The target was ATP synthase subunit delta from unclassified Pelagibacteraceae.

Target sequence: MSNKIASKRYAVALFDTVQNEQLDALLADAQSLSGVISESAELDTLLKSPLTKNELKANILMKIVEGLSSQKILGGLVNTLKKNKRLNLFSSVLQEFQDVLFEKRGYQKAKVTTAHAIDEATKKNIQDLLHNQYGSKLNLEFQINKSLLGGMTVVIGSKMIDLSIANQVSKFTNNVKGDI

Starting nanobody, numbered sequentially along the chain: QVQLQESGGGLVQAGGSLRLSCAASERPSSIGFMGWFRQGPGKEREFAAAIDLDRGTAYYADSVKGRFTISRDNDKNTVYLQMNSLKPDDTAVYYCAAFAIPVQRPSGTISIHFYWGQGTQVTVSS

In silico complex, binder last:
Amino acid sequence: MSNKIASKRYAVALFDTVQNEQLDALLADAQSLSGVISESAELDTLLKSPLTKNELKANILMKIVEGLSSQKILGGLVNTLKKNKRLNLFSSVLQEFQDVLFEKRGYQKAKVTTAHAIDEATKKNIQDLLHNQYGSKLNLEFQINKSLLGGMTVVIGSKMIDLSIANQVSKFTNNVKGDI
Amino acid sequence: QVQLQESGGGLVQAGGSLRLSCAASERPSSIGFMGWFRQGPGKEREFAAAIDLDRGTAYYADSVKGRFTISRDNDKNTVYLQMNSLKPDDTAVYYCAAFAIPVQRPSGTISIHFYWGQGTQVTVSS
């Protein structure tokens, strides 16, 4: 079973067991933990290494979550992953949980694919454009596909919006043909 | 800001013993774990032993369990690694490590710090 599929299953189970009034605090804690773990190369390596004892990984994670509002919920997740020897998935489970929560709250995932990396100012402009045009209930995910000629594509649900150079040329051609 | 100073390395015959020490230069109350990683010639750095400074629980890699004992002296901010029944495969640079977990954040967020010592050489001759 792939790590993504397993992480999704843990995330769905987590969502199903958590009360509605606790979800916002858990979301904030999940975002904070995901950021901290990804920014600490030492912690990330320690958690992913098969040479690190499972019990040590669990104890470290327990100490980290003890300072958080959702410590009981997150501690339960740590214990579940410890029992199943899946503690290397902790960060990815928290990421999948965020996706599950946004989906359940009526957000659609908007996959924004660009040919090259884009800066934070450009990401903000794309977010504002998409929120203005398609509503504020979009959860944006940015990714890179070097096969694009330029511009970007946006996938919202099953709908694709192609803002690539090829689409811009086609749009200009159609406008010229429509003007008579 | 936290500095870790290892001592006690050296040359020893197989079957012999060494005791490593690691002292922390500043003791923030937030250090939750201290321990030892090691790196043998041409190998990746690997976990050897760690101790939970609050609870005293010790953790060992399978390769050293039963031969190595980790202990703490919280008054001196020092951990010790007693290495018995040493084998040539134990030859490595031993790095002290400390994992600090902050106890006070105004935003309710955490910050995490991992500190390394400079390492001490342990050589086990046949």
């Amino acid at each position: 079973m792939s790590n993504k599929i397993a992480s999704k299953r843990y995330a769905v189970a987590l969502f199903d067991t958590v009360q509605n009034e606790q979800l916002d605090a858990l979301l904030a804690d999940a975002q904070s933990l995901s950021g901290v773990i990804s920014e600490s190369a030492e912690l990330d390596t320690l958690l992913k290494s098969p040479l690190t004892k499972n019990e040590l990984k669990a104890n470290i994670l327990m100490k980290i979550v003890e300072g958080l509002s959702s410590q009981k919920i997150l501690g339960g997740l740590v214990n579940t992953l410890k029992k199943n020897k899946r503690l290397n998935l902790f960060s990815s489970v928290l990421q999948e949980f965020q996706d599950v929560l946004f989906e359940k709250r009526g957000y659609q995932k908007a996959k924004v694919t660009t040919a090259h990396a884009i800066d934070e100012a450009t990401k903000k402009n794309i977010q504002d454009l998409l929120h203005n045009q398609y509503g504020s209930k979009l959860n944006l995910e940015f990714q890179i596909n070097k096969s694009l000629l330029g511009g970007m594509t946006v996938v919202i649900g099953s709908k694709m919006i192609d803002l690539s150079i090829a689409n811009q040329v086609s749009k200009f051609t159609n406008n010229v043909k429509g003007d008579i | 800001q936290v500095q870790l100073q290892e001592s006690g390395g050296g040359l020893v015959q197989a079957g012999g013993s060494l005791r490593l020490s690691c002292a922390a230069s500043e003791r923030p109350s937030s250090i939750g774990f201290m321990g030892w990683f090691r790196q043998g010639p041409g190998k990746e750095r690997e976990f050897a032993a760690a101790i939970d400074l609050d609870r005293g629980t010790a953790y060992y890699a399978d390769s050293v369990k039963g031969r190595f004992t980790i202990s703490r002296d919280n008054d001196k901010n020092t951990v010790y690694l007693q290495m018995n029944s040493l084998k040539p495969d134990d030859t490595a640079v031993y790095y002290c490590a400390a994992f600090a977990i902050p106890v006070q954040r105004p935003s309710g967020t955490i910050s995490i710090h991992f500190y390394w010592g400079q390492g001490t050489q342990v050589t086990v001759s046949s």

All structures and effects on binding were computed predictions rather than measurements.

Round 1 changed D to E at position 52, F to Y at 99 and I to L at 110, and the predicted complex seemed far more loosely bound. The binder's D52 had made a hydrogen bond to target N59 and a salt bridge to K63. Its F99 had packed against target I60 and I64, and its I110 against V36. The variant could not be placed reliably, so its contacts were unknown.

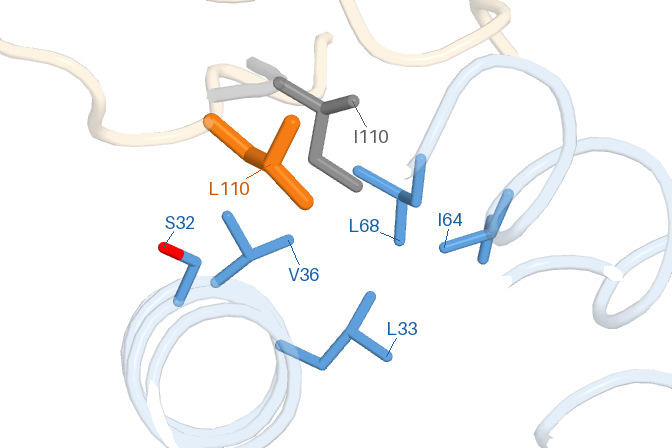
I to L at 110 near target V36, I64 and L68, with the old side chain gray, the new one orange and target residues blue. Here and below, any dashes link polar atoms that lie close in one sampled model; the description keeps to bonds found in a majority of the models.

Round 2 replaced Y with W at 59, F with N at 99 and I with L at 110, producing much looser predicted binding than the starting design. The binder's Y59 had rested on target E55 and L56 and hydrogen-bonded to N59. No dependable pose emerged, but tryptophan lacks tyrosine's hydroxyl, and polar asparagine may have suited the target's I60 and I64 poorly.

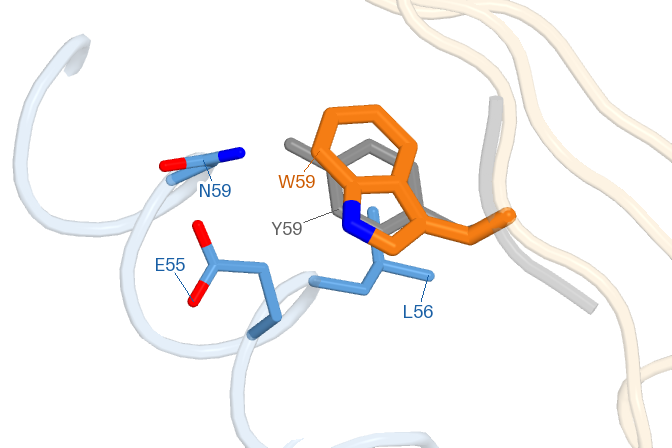
Y to W at 59, with target E55, L56 and N59.

In round 3, the binder bearing T to N at 109 and F to N at 114 was predicted to underperform the starting design badly. T109 had only grazed target S32, whereas F114 had packed against target E42 and L46. The new arrangement was uncertain, though losing the ring seemed the likelier cost.

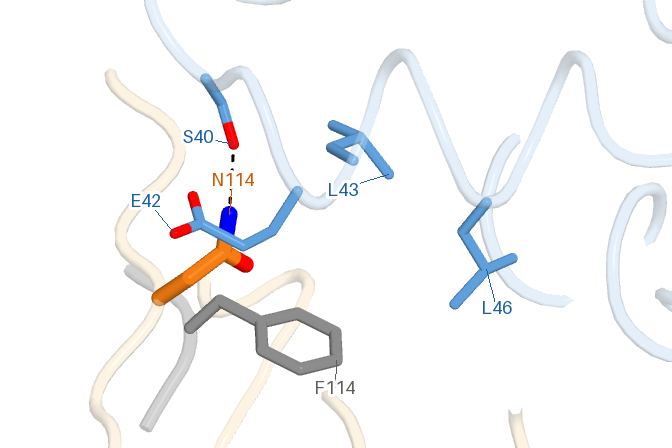
F to N at 114, with target E42, L43 and L46.

Round 4 combined D to T at 54, Y to F at 59 and I to L at 112, which was predicted to be detrimental to binding. The replacements removed an acid paired with target K63, removed a hydroxyl near target N59, and reshaped a side chain lying against target V36, L43 and I64. No trustworthy pose showed which mattered.

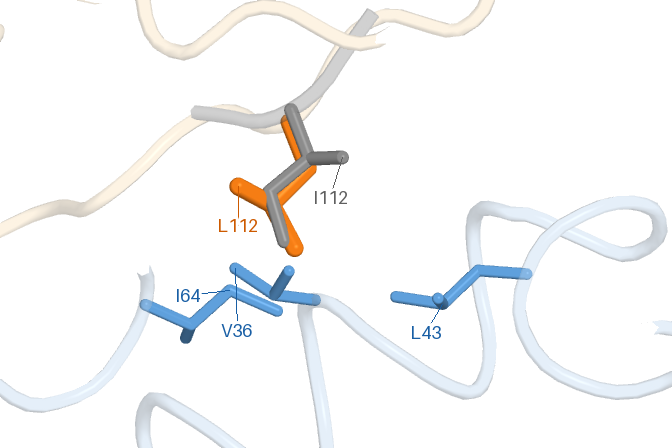
I to L at 112, with target V36, L43 and I64.

In silico, round 5's replacements, I to F at 101 and I to K at 112, lowered affinity. The binder's I101 had packed on target K63 and I64. The variant's position was unresolved, but lysine at 112 plausibly brought an unwelcome charge to the hydrophobic patch around target L43.

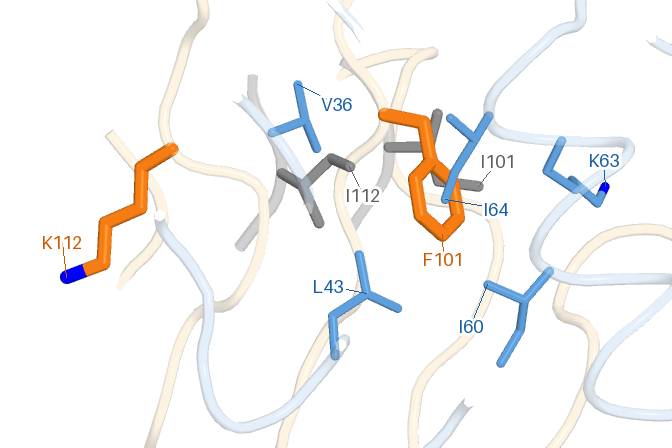
I to F at 101 and I to K at 112, with target V36, L43, K63 and I64.

With round 6's F to Y at 33, F to L at 99 and I to L at 101, the modelled complex seemed about as tightly bound as before. Y33 kept the old ring's contacts with target L56, I60 and K63 but lost N59. L99 held target I60 but not I64, while L101 retained K63 and I64. The binder's D52 lost its hydrogen bond, and its framework residues E46 and F47 gained target L51 and T52, respectively. Gains and losses may have cancelled, and the starting design was retained.

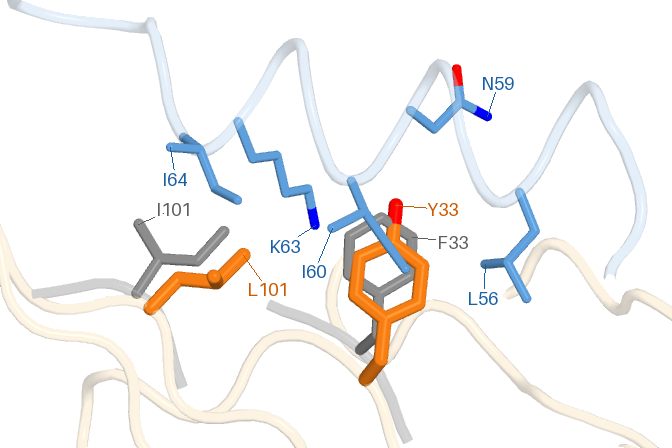
F to Y at 33 and I to L at 101, with target L56, I60, K63 and I64.

Round 7 changed F to I at 99 and I to V at 110, producing much tighter predicted binding. I99 only brushed target I60, while V110 packed on target I64 and L68, rather than on V36 as isoleucine had. The binder's V103 also gained target G67, and its F47 gained T52. The smaller side chains may together have let CDR3, the third binding loop, settle better against the target. Both were carried forward in the best design so far.

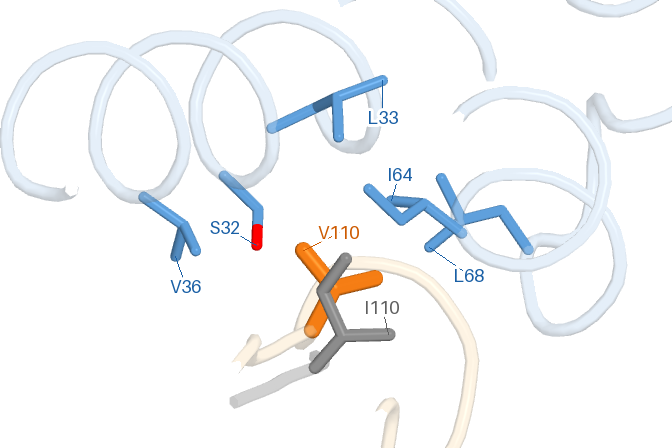
I to V at 110, with target V36, I64 and L68.

In round 8, the binder bearing S to G at 111 and I to K at 112 fell far below the best design so far in predicted binding. S111 had skimmed target V36 and I112 had packed on L43, but neither new residue held a lasting contact. The contacts with target T52 and G67 also disappeared. As in round 5, lysine probably suited this nonpolar site poorly, and glycine may have loosened the loop.

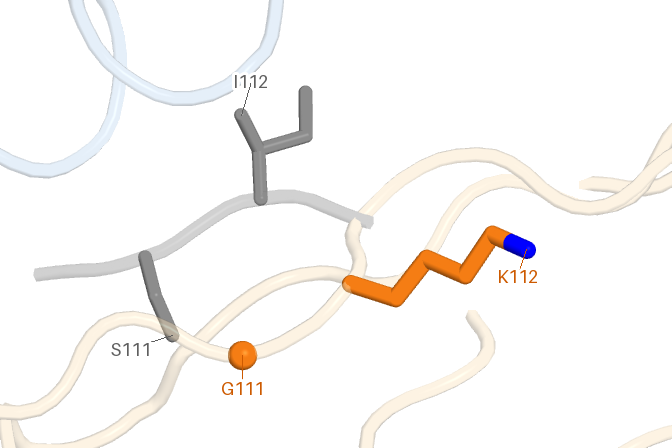
I to K at 112 and S to G at 111, with the old binder laid onto the new pose and no target residue close enough to draw.

Round 9's Y to R at 59 and S to N at 111 were predicted to be highly detrimental to binding. Arginine might have paired with target E55, but it gave up the ring that had covered target L56. Asparagine enlarged a residue at the edge of target V36. The model found no convincing placement to test either idea.

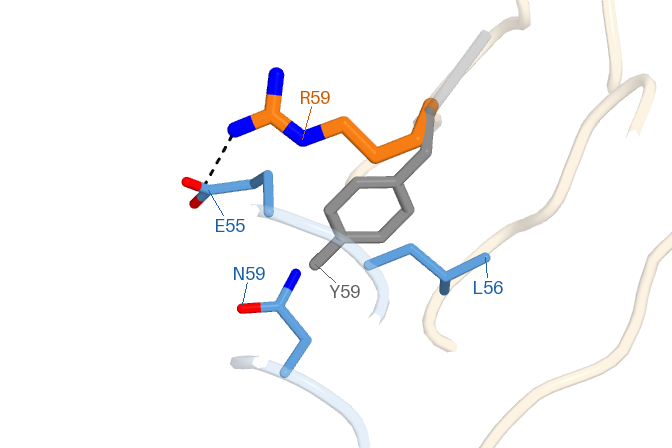
Y to R at 59, with target E55, L56 and N59.

In round 10, F to M at 33 and I to L at 101 sharply lowered computed affinity. M33 kept target L56, I60 and K63 but lost N59, and L101 kept K63 but lost I64. The binder's I112 shifted from target L43 to I64 and its W116 gained E42, while the contacts with target T52 and G67 vanished. Since L101 had been tolerated in round 6, the missing ring was a reasonable suspect, although the surrounding sequence also differed.

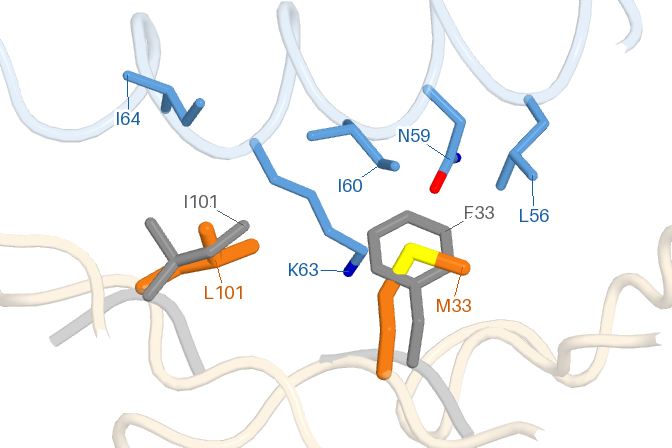
F to M at 33 and I to L at 101, with target L56, I60, K63 and I64.

With round 11's Y to F at 59 and F to R at 114, the predicted complex seemed much more loosely bound. Its geometry was unreliable. Phenylalanine could not supply the tyrosine's hydroxyl near target N59, and arginine replaced a ring lying across target E42, L43 and L46. Any attraction to E42 apparently failed to compensate.

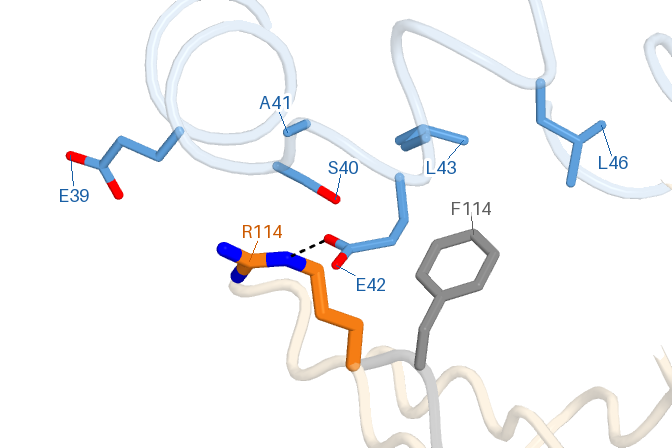
F to R at 114, with target E42, L43 and L46.

Round 12 changed Y to R at 59, S to T at 107 and S to V at 111, producing far looser predicted binding and no credible pose. S107 had lacked a stable target contact and S111 had made only a marginal one, so suspicion fell again on losing the tyrosine beside target L56 and N59.

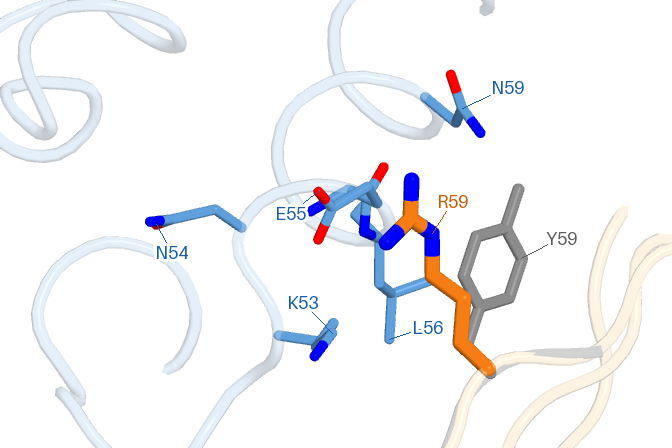
Y to R at 59 near target E55, L56 and N59, with the variant laid onto the earlier pose.

In round 13, the binder bearing F to G at 33, V to S at 103 and V to W at 110 was predicted to perform far worse than the best design so far. It could not be positioned with confidence. Glycine removed a ring with broad contacts, serine put a polar group where valine had met target G67, and tryptophan may have been too bulky beside target I64 and L68.

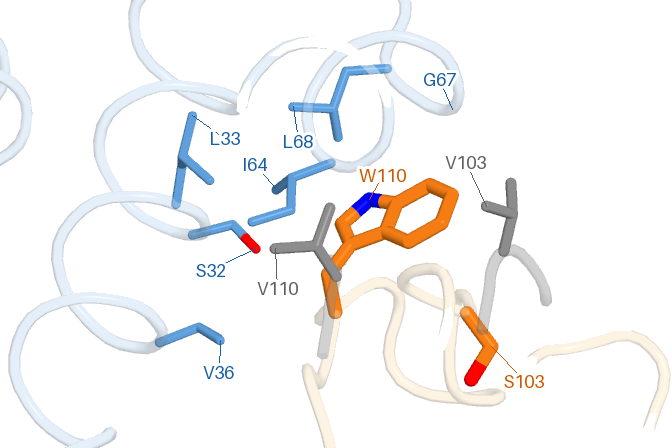
V to W at 110 and V to S at 103 near target I64, G67 and L68, with the variant laid onto the earlier pose.

Round 14's G to I at 32, F to L at 33 and I to L at 101 were likely detrimental to binding, according to the model. I32 packed on target K63, which glycine had only grazed, and L101 kept target K63 and I64. However, L33 held target L56 and I60 while losing N59 and K63. The binder also lost D54's salt bridge and its contacts from F47 to target T52 and from A50 to L56. Leucine may have covered this surface less well than a ring.

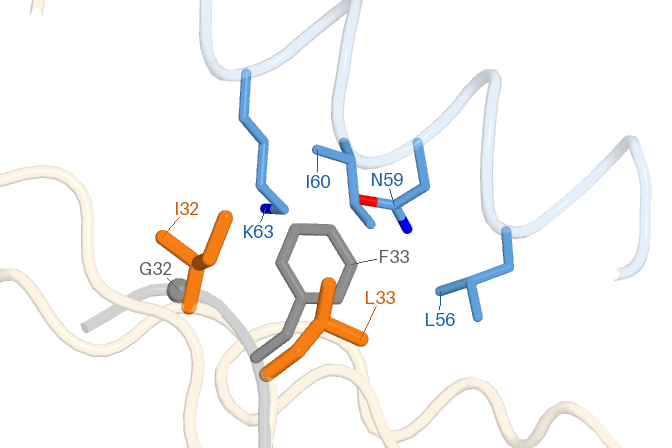
F to L at 33 and G to I at 32, with target L56, N59, I60 and K63.

In silico, round 15's G to K at 32, D to S at 54 and G to N at 108 raised affinity. K32 packed on target K63 despite their like charges, perhaps through its long hydrocarbon stem. S54 gave up the salt bridge and only brushed K63. N108 lightly touched target G67, L68 and S69, where glycine had skimmed S32 and L68, and the binder's F47 lost target T52. These contacts did not clearly explain the gain. All three replacements were carried forward.

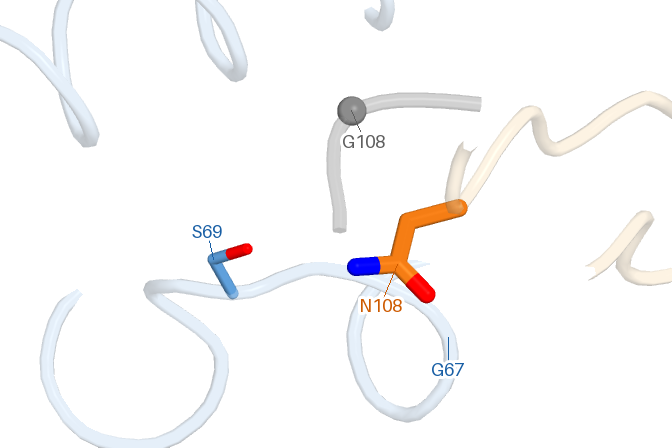
G to N at 108 near target G67 and S69, with the old binder laid onto the new pose.

With round 16's F to E at 33, D to Y at 52 and V to N at 103, the predicted complex seemed far more loosely bound and had no settled pose. Glutamate brought charge to the site beside target L56 and I60, tyrosine removed the acid that had engaged target N59 and K63, and asparagine replaced the valine at target G67. Any of these could have contributed.

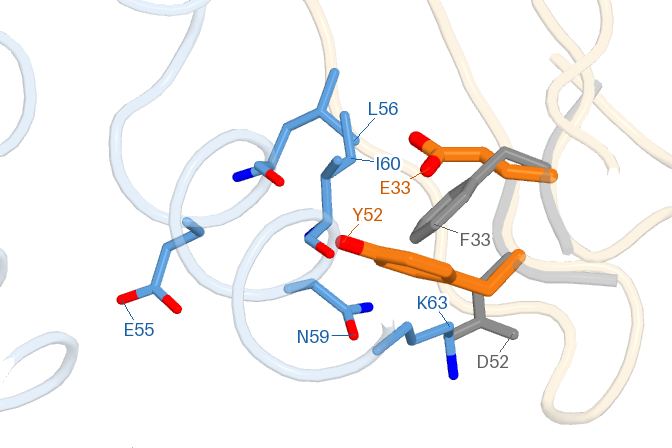
F to E at 33 and D to Y at 52 near target L56, N59, I60 and K63, with the variant laid onto the earlier pose.

The best design overall came from round 15 and carried K32, S54, I99, N108 and V110. Its predicted binding was far better than the start's, with moderate confidence in the interface.

Final sequence: QVQLQESGGGLVQAGGSLRLSCAASERPSSIKFMGWFRQGPGKEREFAAAIDLSRGTAYYADSVKGRFTISRDNDKNTVYLQMNSLKPDDTAVYYCAAIAIPVQRPSNTVSIHFYWGQGTQVTVSS

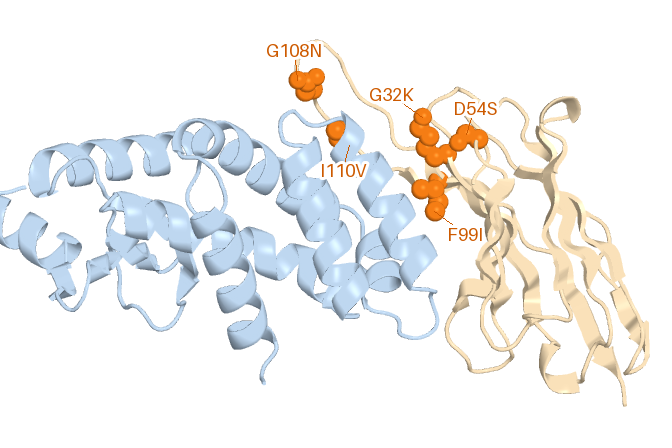
The final complex, with the target pale blue, the binder pale orange and the changed side chains as orange spheres.

The predictions favored a binder that covered the target's helical surface with hydrophobic side chains and kept a few polar links. Target L56, N59, I60 and K63 were best served by an aromatic ring at binder position 33, tyrosine at 59 and aspartate at 52. The binder's F47 and A50 added packing on target L56, and its D62 paired with target K53. The salt bridge from position 54 was dispensable in the final combination.

In CDR3, the predictions favored branched nonpolar residues: I99, I101 against target K63 and I64, V103 at G67, V110 at I64 and L68, and I112 at V36 and L43. They also favored the binder's F114 over target E42, L43 and L46. The replacements to avoid were those putting charged or polar groups at 33, 103, 112 or 114, enlarging valine 110, or removing Y59 or D52. Because replacements always came in groups, these preferences remained inferences about individual positions.